Biochemist: How does an antibody grip a patch of acidic and small polar side chains that water already solvates well? Our target is a carrier domain-containing protein from Actinomycetes.

The target sequence: MTTNDLDSQMAAICADVLDRSTLGTDDDLIALGMDSVAAVEIVTRVETAYGVDVVDVIFDNPTVTRLCDVVRGAAPGGAADA

The starting Fv: VH: QVQLVQSGAEVKKPGASVKVSCKAFGYIFDAGTIHWVRQAPGQGLEWVGWIRANSGKTKYAQKFQGRVTMTRDTSISTAYMELSRLRSDDTAVYYCARENPDSDSANFDVWGQGTMVTVSS VL: DIQMTQSPSSVSASVGDRVTIACRASQDILNYLNWYQQRPGKAPQLLIYAASNLQSGVPSRFSGSGSGTDFTLTINSLQPEDFATYYCQQTFGRSLTFGGGTKLEIK

A model of the two together, with the target as the first chain:
């Protein structure tokens, strides 16, 4: 999984849950309307798609970039960003 | 060159339906989102909704919920908007617009030429 | 829905003038605001996105400013091709909304 592919996929997950056409990878998901129900749904979808728990990030300055950092850090070889 | 080309003008009677097409050229349609915006004669712009090309997911403005249906055919890079139970105040130019795929913010960088829909008895 | 109020609804100006157009949102929309130009009989064209970013190919005499609820489009040294209607648009909400438009006319 490349950095651009993961960022795009994560942005699509978040946009779908928030019922938005798009969002930027550095946008504050809380400012864009993420409530606790949406946050749980995003965490669930991320765990289903990537096997990674992002609950700590989703409640602390959540952006697509930060969610992707957690996913990359948890995967074998995820530190090899290129 | 990125371009959106819409179907021709329509004249309809109240109670009928209209289906407007929007064919995309010059970019990866499947990865993008098409918005629909209308403009009544002498009036401002009014957002109707969007369709995501790859999934077919839609969002409609509340005013049009229950009367509008947006679809797409990815094999010919074409989006459609159908408006049913037409009324005279649906008379407008209907635009499709591409959500800019190169921007972090939602903005409409390419627009179709517009399709005039006239609803009269 | 987030209501967008433009002022003035129309303005008369001469070539070379500086013109400012205001847009006010009914709630804080951060910088999620775009400006479009619409010439008579034509589709709208994007000028400014995210409050202050100039779209590629748009002349530098156009600029946008503001955040939160109050936004401004400025046209420096007005040209003949700038006589058009200008619309702001918010993209903060799940439903997108446009301002009512400002028609810029030749004096």
């Amino acid at each position: 999984m490349t950095t651009n592919d993961l960022d795009s996929q994560m942005a699509a997950i978040c946009a779908d849950v928030l019922d938005r056409s798009t969002l930027g990878t550095d946008d504050d998901l809380i400012a864009l309307g993420m409530d606790s129900v949406a946050a749980v749904e995003i965490v669930t979808r991320v765990e289903t798609a990537y096997g990674v728990d992002v609950v700590d990030v989703i409640f602390d300055n959540p952006t697509v970039t930060r969610l992707c950092d957690v996913v990359r850090g948890a995967a074998p070889g995820g530190a090899a960003d290129a | 060159q990125v371009q959106l080309v819409q179907s021709g003008a329509e004249v309809k009677k109240p109670g009928a339906s209209v289906k407007v097409s929007c064919k995309a050229f010059g970019y990866i349609f499947d990865a993008g989102t098409i918005h629909w915006v209308r403009q009544a004669p002498g009036q401002g712009l009014e957002w109707v909704g969007w369709i995501r090309a790859n999934s077919g997911k839609t969002k409609y403005a509340q005013k049009f919920q229950g009367r509008v249906t947006m679809t797409r055919d990815t094999s010919i890079s074409t989006a459609y908007m159908e408006l049913s139970r037409l009324r005279s105040d649906d008379t407008a130019v209907y635009y499709c617009a591409r959500e800019n795929p190169d921007s972090d913010s939602a903005n409409f960088d390419v627009w179709g030429q517009g399709t005039m829909v006239t609803v009269s008895s | 829905d987030i209501q967008m109020t433009q002022s003035p609804s129309s303005v008369s100006a001469s070539v070379g003038d500086r013109v400012t157009i205001a847009c006010r949102a009914s709630q804080d929309i951060l910088n999620y605001l775009n400006w479009y130009q619409q010439r008579p009989g034509k589709a709208p064209q994007l000028l400014i996105y995210a409050a202050s970013n100039l779209q590629s190919g748009v002349p530098s005499r156009f600029s946008g400013s503001g955040s939160g609820t109050d936004f401004t489009l400025t046209i420096n040294s007005l040209q003949p091709e700038d006589f058009a209607t200008y619309y702001c648009q918010q993209t903060f909400g799940r439903s997108l909304t446009f301002g009512g438009g400002t028609k810029l006319e030749i004096k």

Structural biologist: It has to replace that water with well-placed partners. All the structures and binding effects we discuss are computed, not measured. H: and L: mark the antibody's heavy and light chains, each numbered sequentially, and target residues have no prefix.

Biochemist: What does H:R52Y do in CDR-H2?

Structural biologist: The arginine forms a salt bridge with D16, hydrogen-bonds to the R20 and S21 backbone, and rests against S21. The edit is predicted to weaken binding. Tyrosine finds no lasting contact, perhaps because its rigid ring fits poorly against this loop.

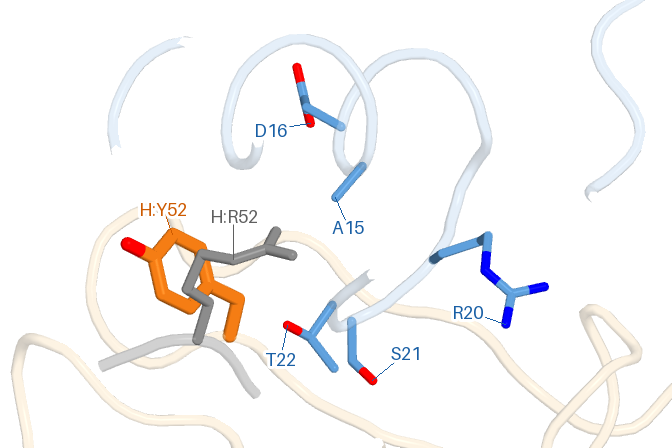
H:R52Y near D16, R20 and S21, with the old side chain gray, the new one orange and target residues blue. These views use one predicted model apiece and draw its polar contacts as dashes; some don't hold up in repeat predictions, and the text doesn't count them.

Biochemist: And H:E99H, in CDR-H3?

Structural biologist: The glutamate hydrogen-bonds to S21 and lies against T22. Predicted affinity is lower. Histidine keeps both contacts and adds packing with S21, while H:D104 loses its packing against G24. A carboxylate may simply be the better partner for these hydroxyl groups.

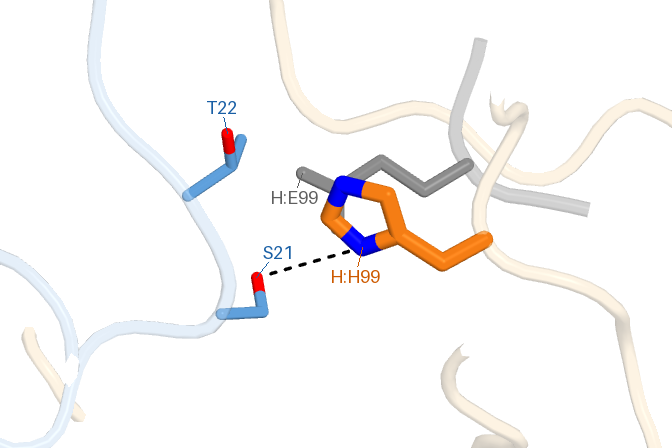
H:E99H beside target S21 and T22.

Biochemist: What about H:R52Q?

Structural biologist: This again replaces the arginine that reaches D16, R20 and S21, and it is predicted to be neutral. Glutamine only grazes R20 and S21. The salt bridge thus looks dispensable, suggesting that tyrosine's trouble is its shape.

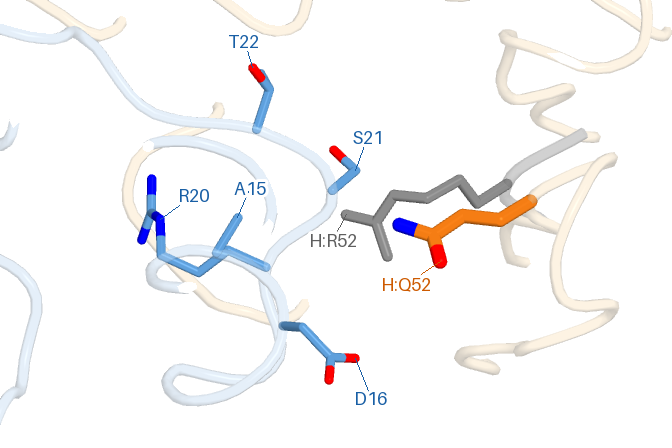
H:R52Q with target D16, R20 and S21.

Biochemist: How does L:Y32V fare in CDR-L1?

Structural biologist: The tyrosine hydrogen-bonds to D27 and leans on the target's L32. This mutant has lower predicted affinity. It yields no reliable bound arrangement, so I can only suspect that valine is too short to serve either partner.

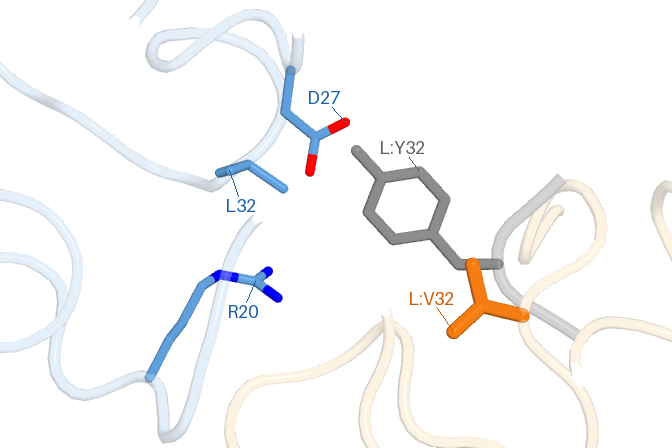
L:Y32V near target R20, D27 and L32.

Biochemist: And H:T33V, in CDR-H1?

Structural biologist: The threonine just brushes S21. The edit is predicted to strengthen binding, making this mutant the incumbent, the design that further edits build on. Valine settles against S21, although H:R52 loses its salt bridge and H:K59 its packing against D19. Swapping a hydroxyl for a methyl probably makes this position cheaper to bury.

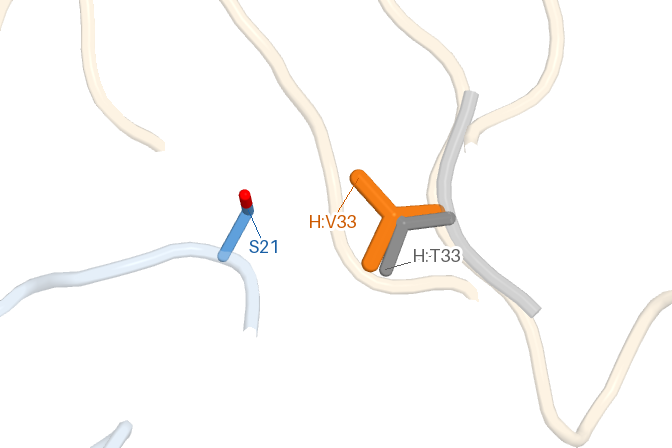
H:T33V next to target S21.

Biochemist: What happens with L:F92Y in CDR-L3?

Structural biologist: The phenylalanine sits against A31, and its backbone hydrogen-bonds to R20. The edit is predicted to be deleterious. Tyrosine keeps that bond but trades the packing for a hydrogen bond to the A31 backbone, which may not repay stripping water from its hydroxyl.

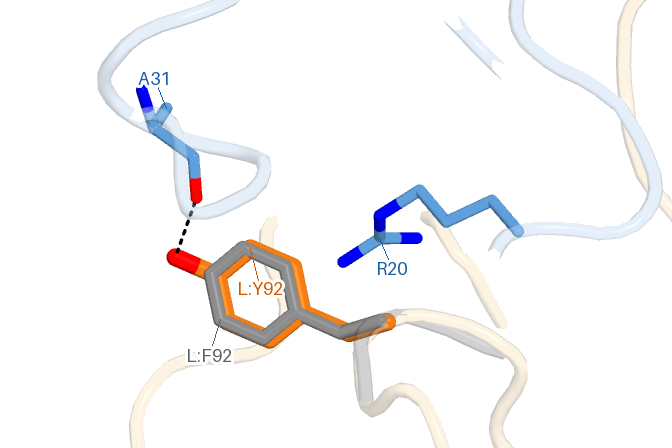
L:F92Y with target R20 and A31.

Biochemist: Suppose the charge nearby is reversed, with L:R94D?

Structural biologist: In the incumbent, that arginine touches L18 and hydrogen-bonds to the backbone of L18 and G33. Predicted affinity is about the same, so arginine stays. Aspartate holds no stable contact, but H:K59 gains a hydrogen bond to the D19 backbone, which may compensate.

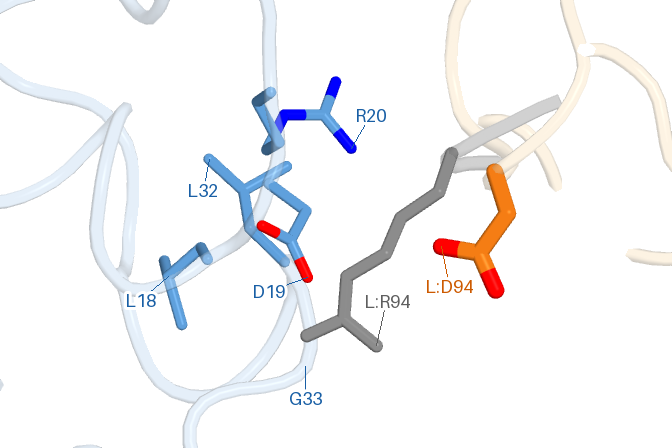
L:R94D near target L18, D19 and G33.

Biochemist: And H:K57R, in CDR-H2?

Structural biologist: The lysine nestles against D16 and D19, forms salt bridges with both, and hydrogen-bonds to the D16 backbone. The edit is predicted to be neutral and is not kept. Arginine retains the D16 packing and backbone bond without the salt bridges, while H:K59 regains packing against D19. Those ion pairs may contribute little overall.

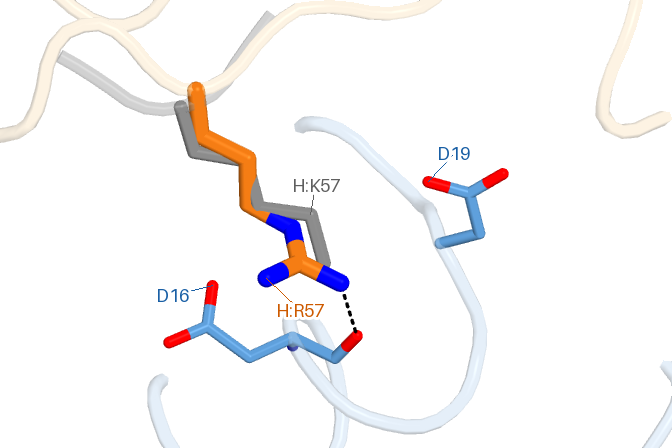
H:K57R beside target D16 and D19.

Biochemist: What does H:E99Q do?

Structural biologist: Here the glutamate hydrogen-bonds to S21 and lies against S21 and T22. The amide is predicted to weaken binding. Glutamine holds on to S21 but loses T22. Since it is nearly the same size, this points, as histidine does, to a preference for the carboxylate.

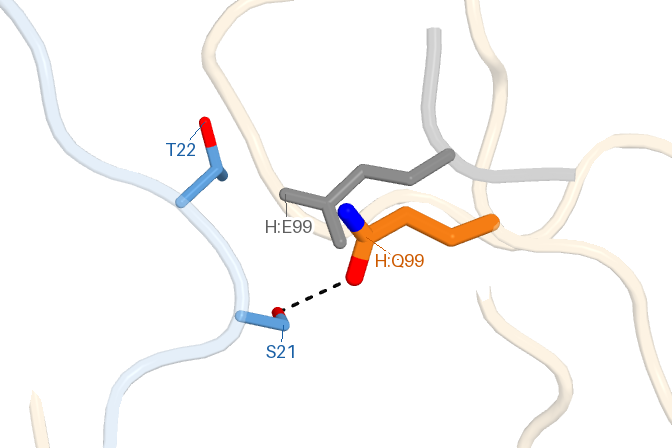
H:E99Q with target S21 and T22.

Biochemist: How about L:Y32A?

Structural biologist: That removes the tyrosine spanning target D27 and L32, and predicted affinity falls. Alanine has no persistent partner, the backbone bonds from H:D104 to G24 and L:T91 to R20 disappear, and L:R94 comes close to the like-charged R20. The ring seems to steady the surrounding interface too.

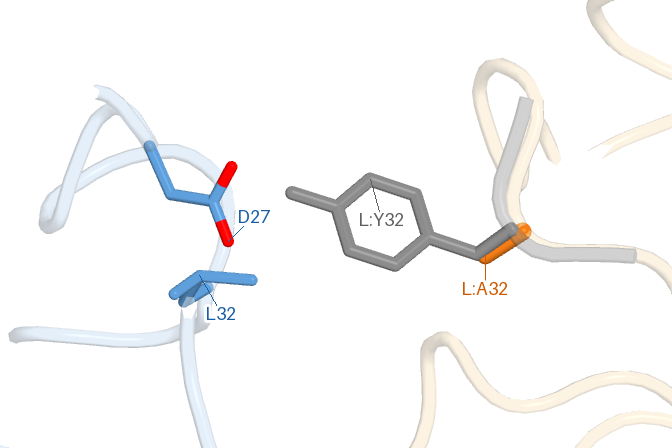
L:Y32A near target D27 and L32.

Biochemist: And H:W50N, in CDR-H2?

Structural biologist: The tryptophan lies across R20 and S21. Predicted affinity is far lower. No trustworthy pose emerges, but a small polar amide presumably cannot replace the broad surface that the indole offers this loop.

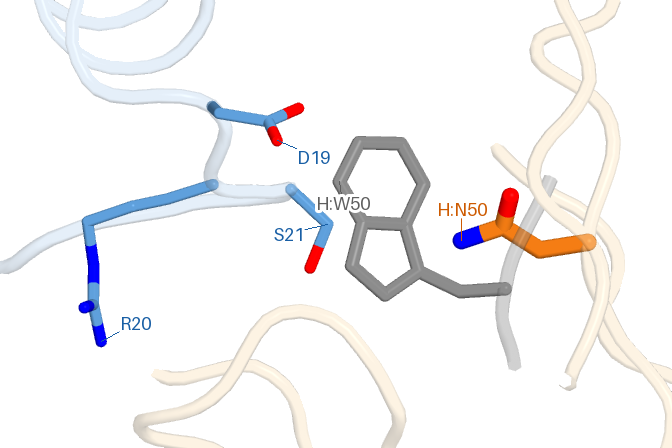
H:W50N beside target D19, R20 and S21.

Biochemist: What comes of L:R94Y?

Structural biologist: It replaces the arginine contacting L18 and G33, and is predicted to be deleterious. Tyrosine rests against D19 instead. Aspartate gives up the same arginine contacts without penalty, so the bulky ring is the likelier problem.

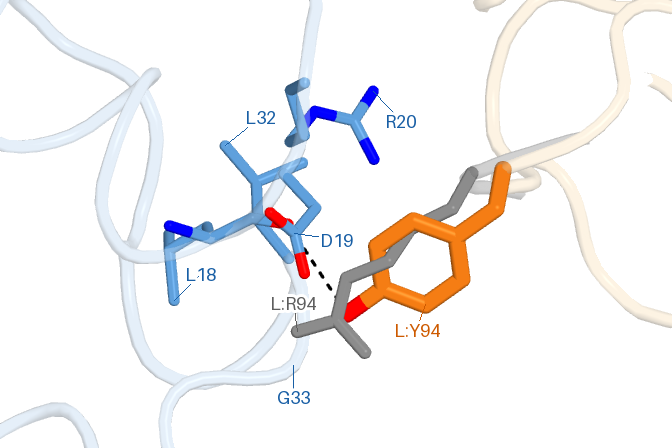
L:R94Y with target L18, D19 and G33.

Biochemist: And L:R94T?

Structural biologist: The same contacts with L18 and G33 are at stake. Predicted affinity is higher, and H:T33V/L:R94T becomes the incumbent. Threonine only skims L18, D19 and R20, so contacts alone don't explain it. A compact, uncharged residue may sit more comfortably near both acidic D19 and basic R20.

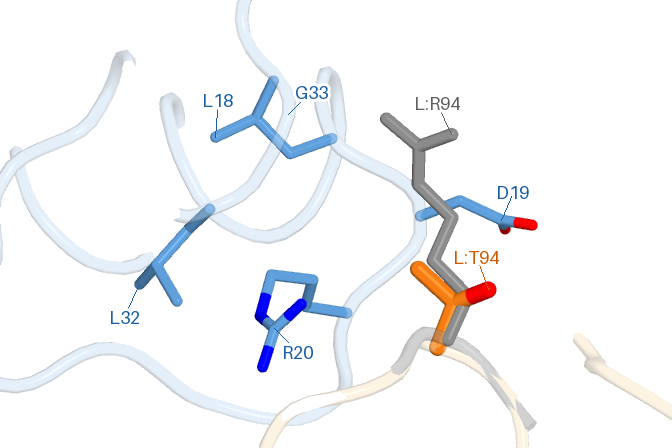
L:R94T near target L18, D19 and R20.

Biochemist: What about H:A106I, in CDR-H3?

Structural biologist: The alanine makes only glancing contact with S21 and T22. The edit is predicted to be beneficial and joins the incumbent. Isoleucine itself just brushes R20, S21 and T22. However, H:R52 recovers its D16 salt bridge and L:F92 gains packing against A31, while H:D104 loses its backbone bond to G24. The effect may be indirect, through how the loops settle.

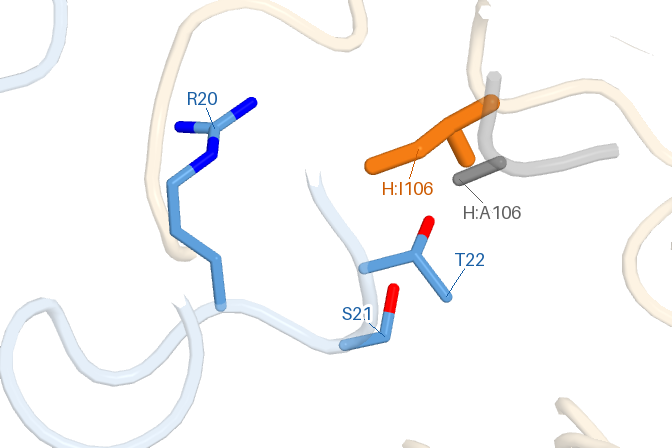
H:A106I with target R20, S21 and T22.

Biochemist: And H:I106P at that position?

Structural biologist: Replacing the isoleucine that grazes R20, S21 and T22 is predicted to weaken binding. Proline presses against T22 and L:T94 against R20, but L:T91 loses its backbone bond to R20. Proline's constrained backbone may reshape CDR-H3 unfavorably.

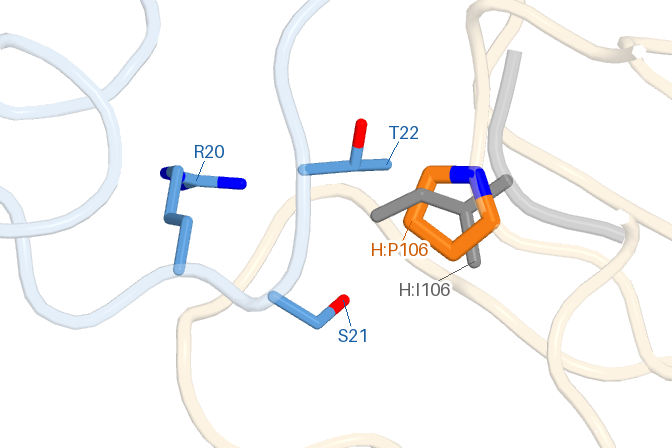
H:I106P beside target R20, S21 and T22.

Biochemist: How does H:K57R behave in the present incumbent?

Structural biologist: The lysine still pairs with D16 and D19, touching D16 and bonding to its backbone. Predicted affinity is essentially unchanged, so lysine stays. This time arginine reproduces all those contacts, suggesting that either cation serves.

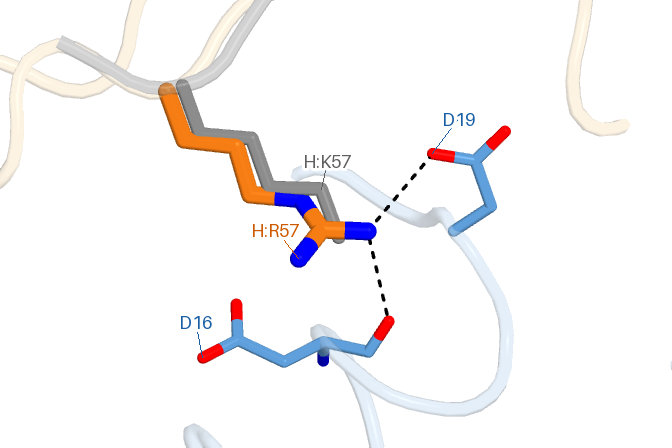
H:K57R near target D16 and D19.

Biochemist: What does L:F92S do?

Structural biologist: The phenylalanine now covers target A31 and L32, with its backbone bonded to R20. Serine is predicted to be deleterious. The backbone bond survives, and others form from L:G93 to R20 and H:D104 to G24, but the nonpolar packing is gone. As with tyrosine, added hydrogen bonds apparently cannot replace it.

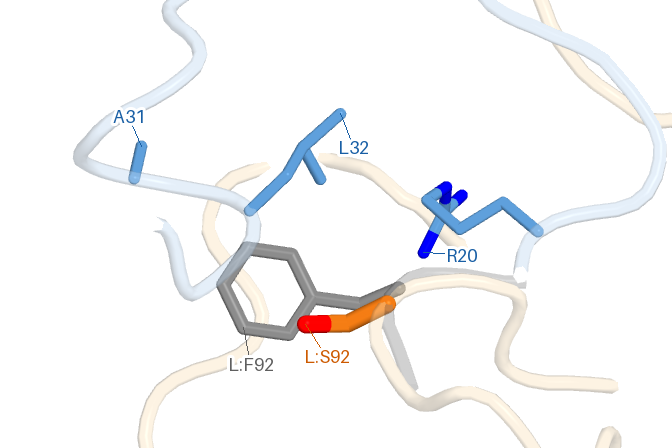
L:F92S with target R20, A31 and L32.

Biochemist: Which design comes out best overall?

Structural biologist: H:T33V/H:A106I/L:R94T, which has a confidently modelled interface and far higher predicted affinity than the start.

Its sequence: VH: QVQLVQSGAEVKKPGASVKVSCKAFGYIFDAGVIHWVRQAPGQGLEWVGWIRANSGKTKYAQKFQGRVTMTRDTSISTAYMELSRLRSDDTAVYYCARENPDSDSINFDVWGQGTMVTVSS VL: DIQMTQSPSSVSASVGDRVTIACRASQDILNYLNWYQQRPGKAPQLLIYAASNLQSGVPSRFSGSGSGTDFTLTINSLQPEDFATYYCQQTFGTSLTFGGGTKLEIK

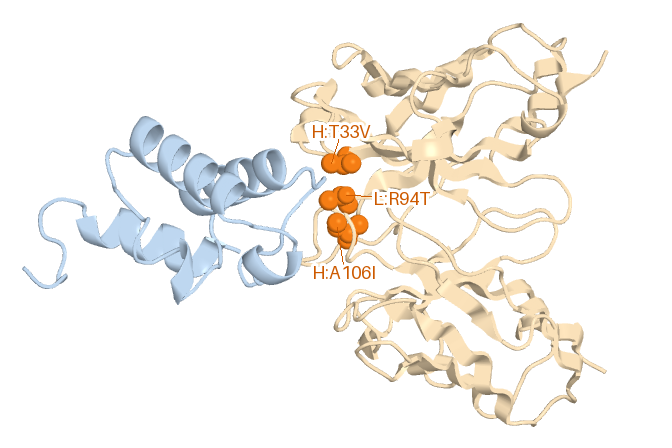
The whole complex, with the target pale blue, the binder pale orange and the H:T33V/H:A106I/L:R94T side chains as orange spheres.

Biochemist: So what does this target want from a binder?

Structural biologist: The predictions favor aromatic surfaces in particular places: H:W50 across R20 and S21, L:Y32 reaching target D27 and L32, and L:F92 over target A31 and L32. They also favor the H:E99 carboxylate at S21 and T22, with the backbone of L:T91 and L:F92 holding R20. Basic residues face D16 and D19, though H:K57 tolerates arginine and H:R52 tolerates glutamine in the starting design.

Around that core, they favor aliphatic side chains at H:V33 and H:I106 and a small neutral one at L:T94. They argue against shrinking the aromatics, replacing the carboxylate, putting proline at H:106, or placing tyrosine at H:52, L:92 or L:94.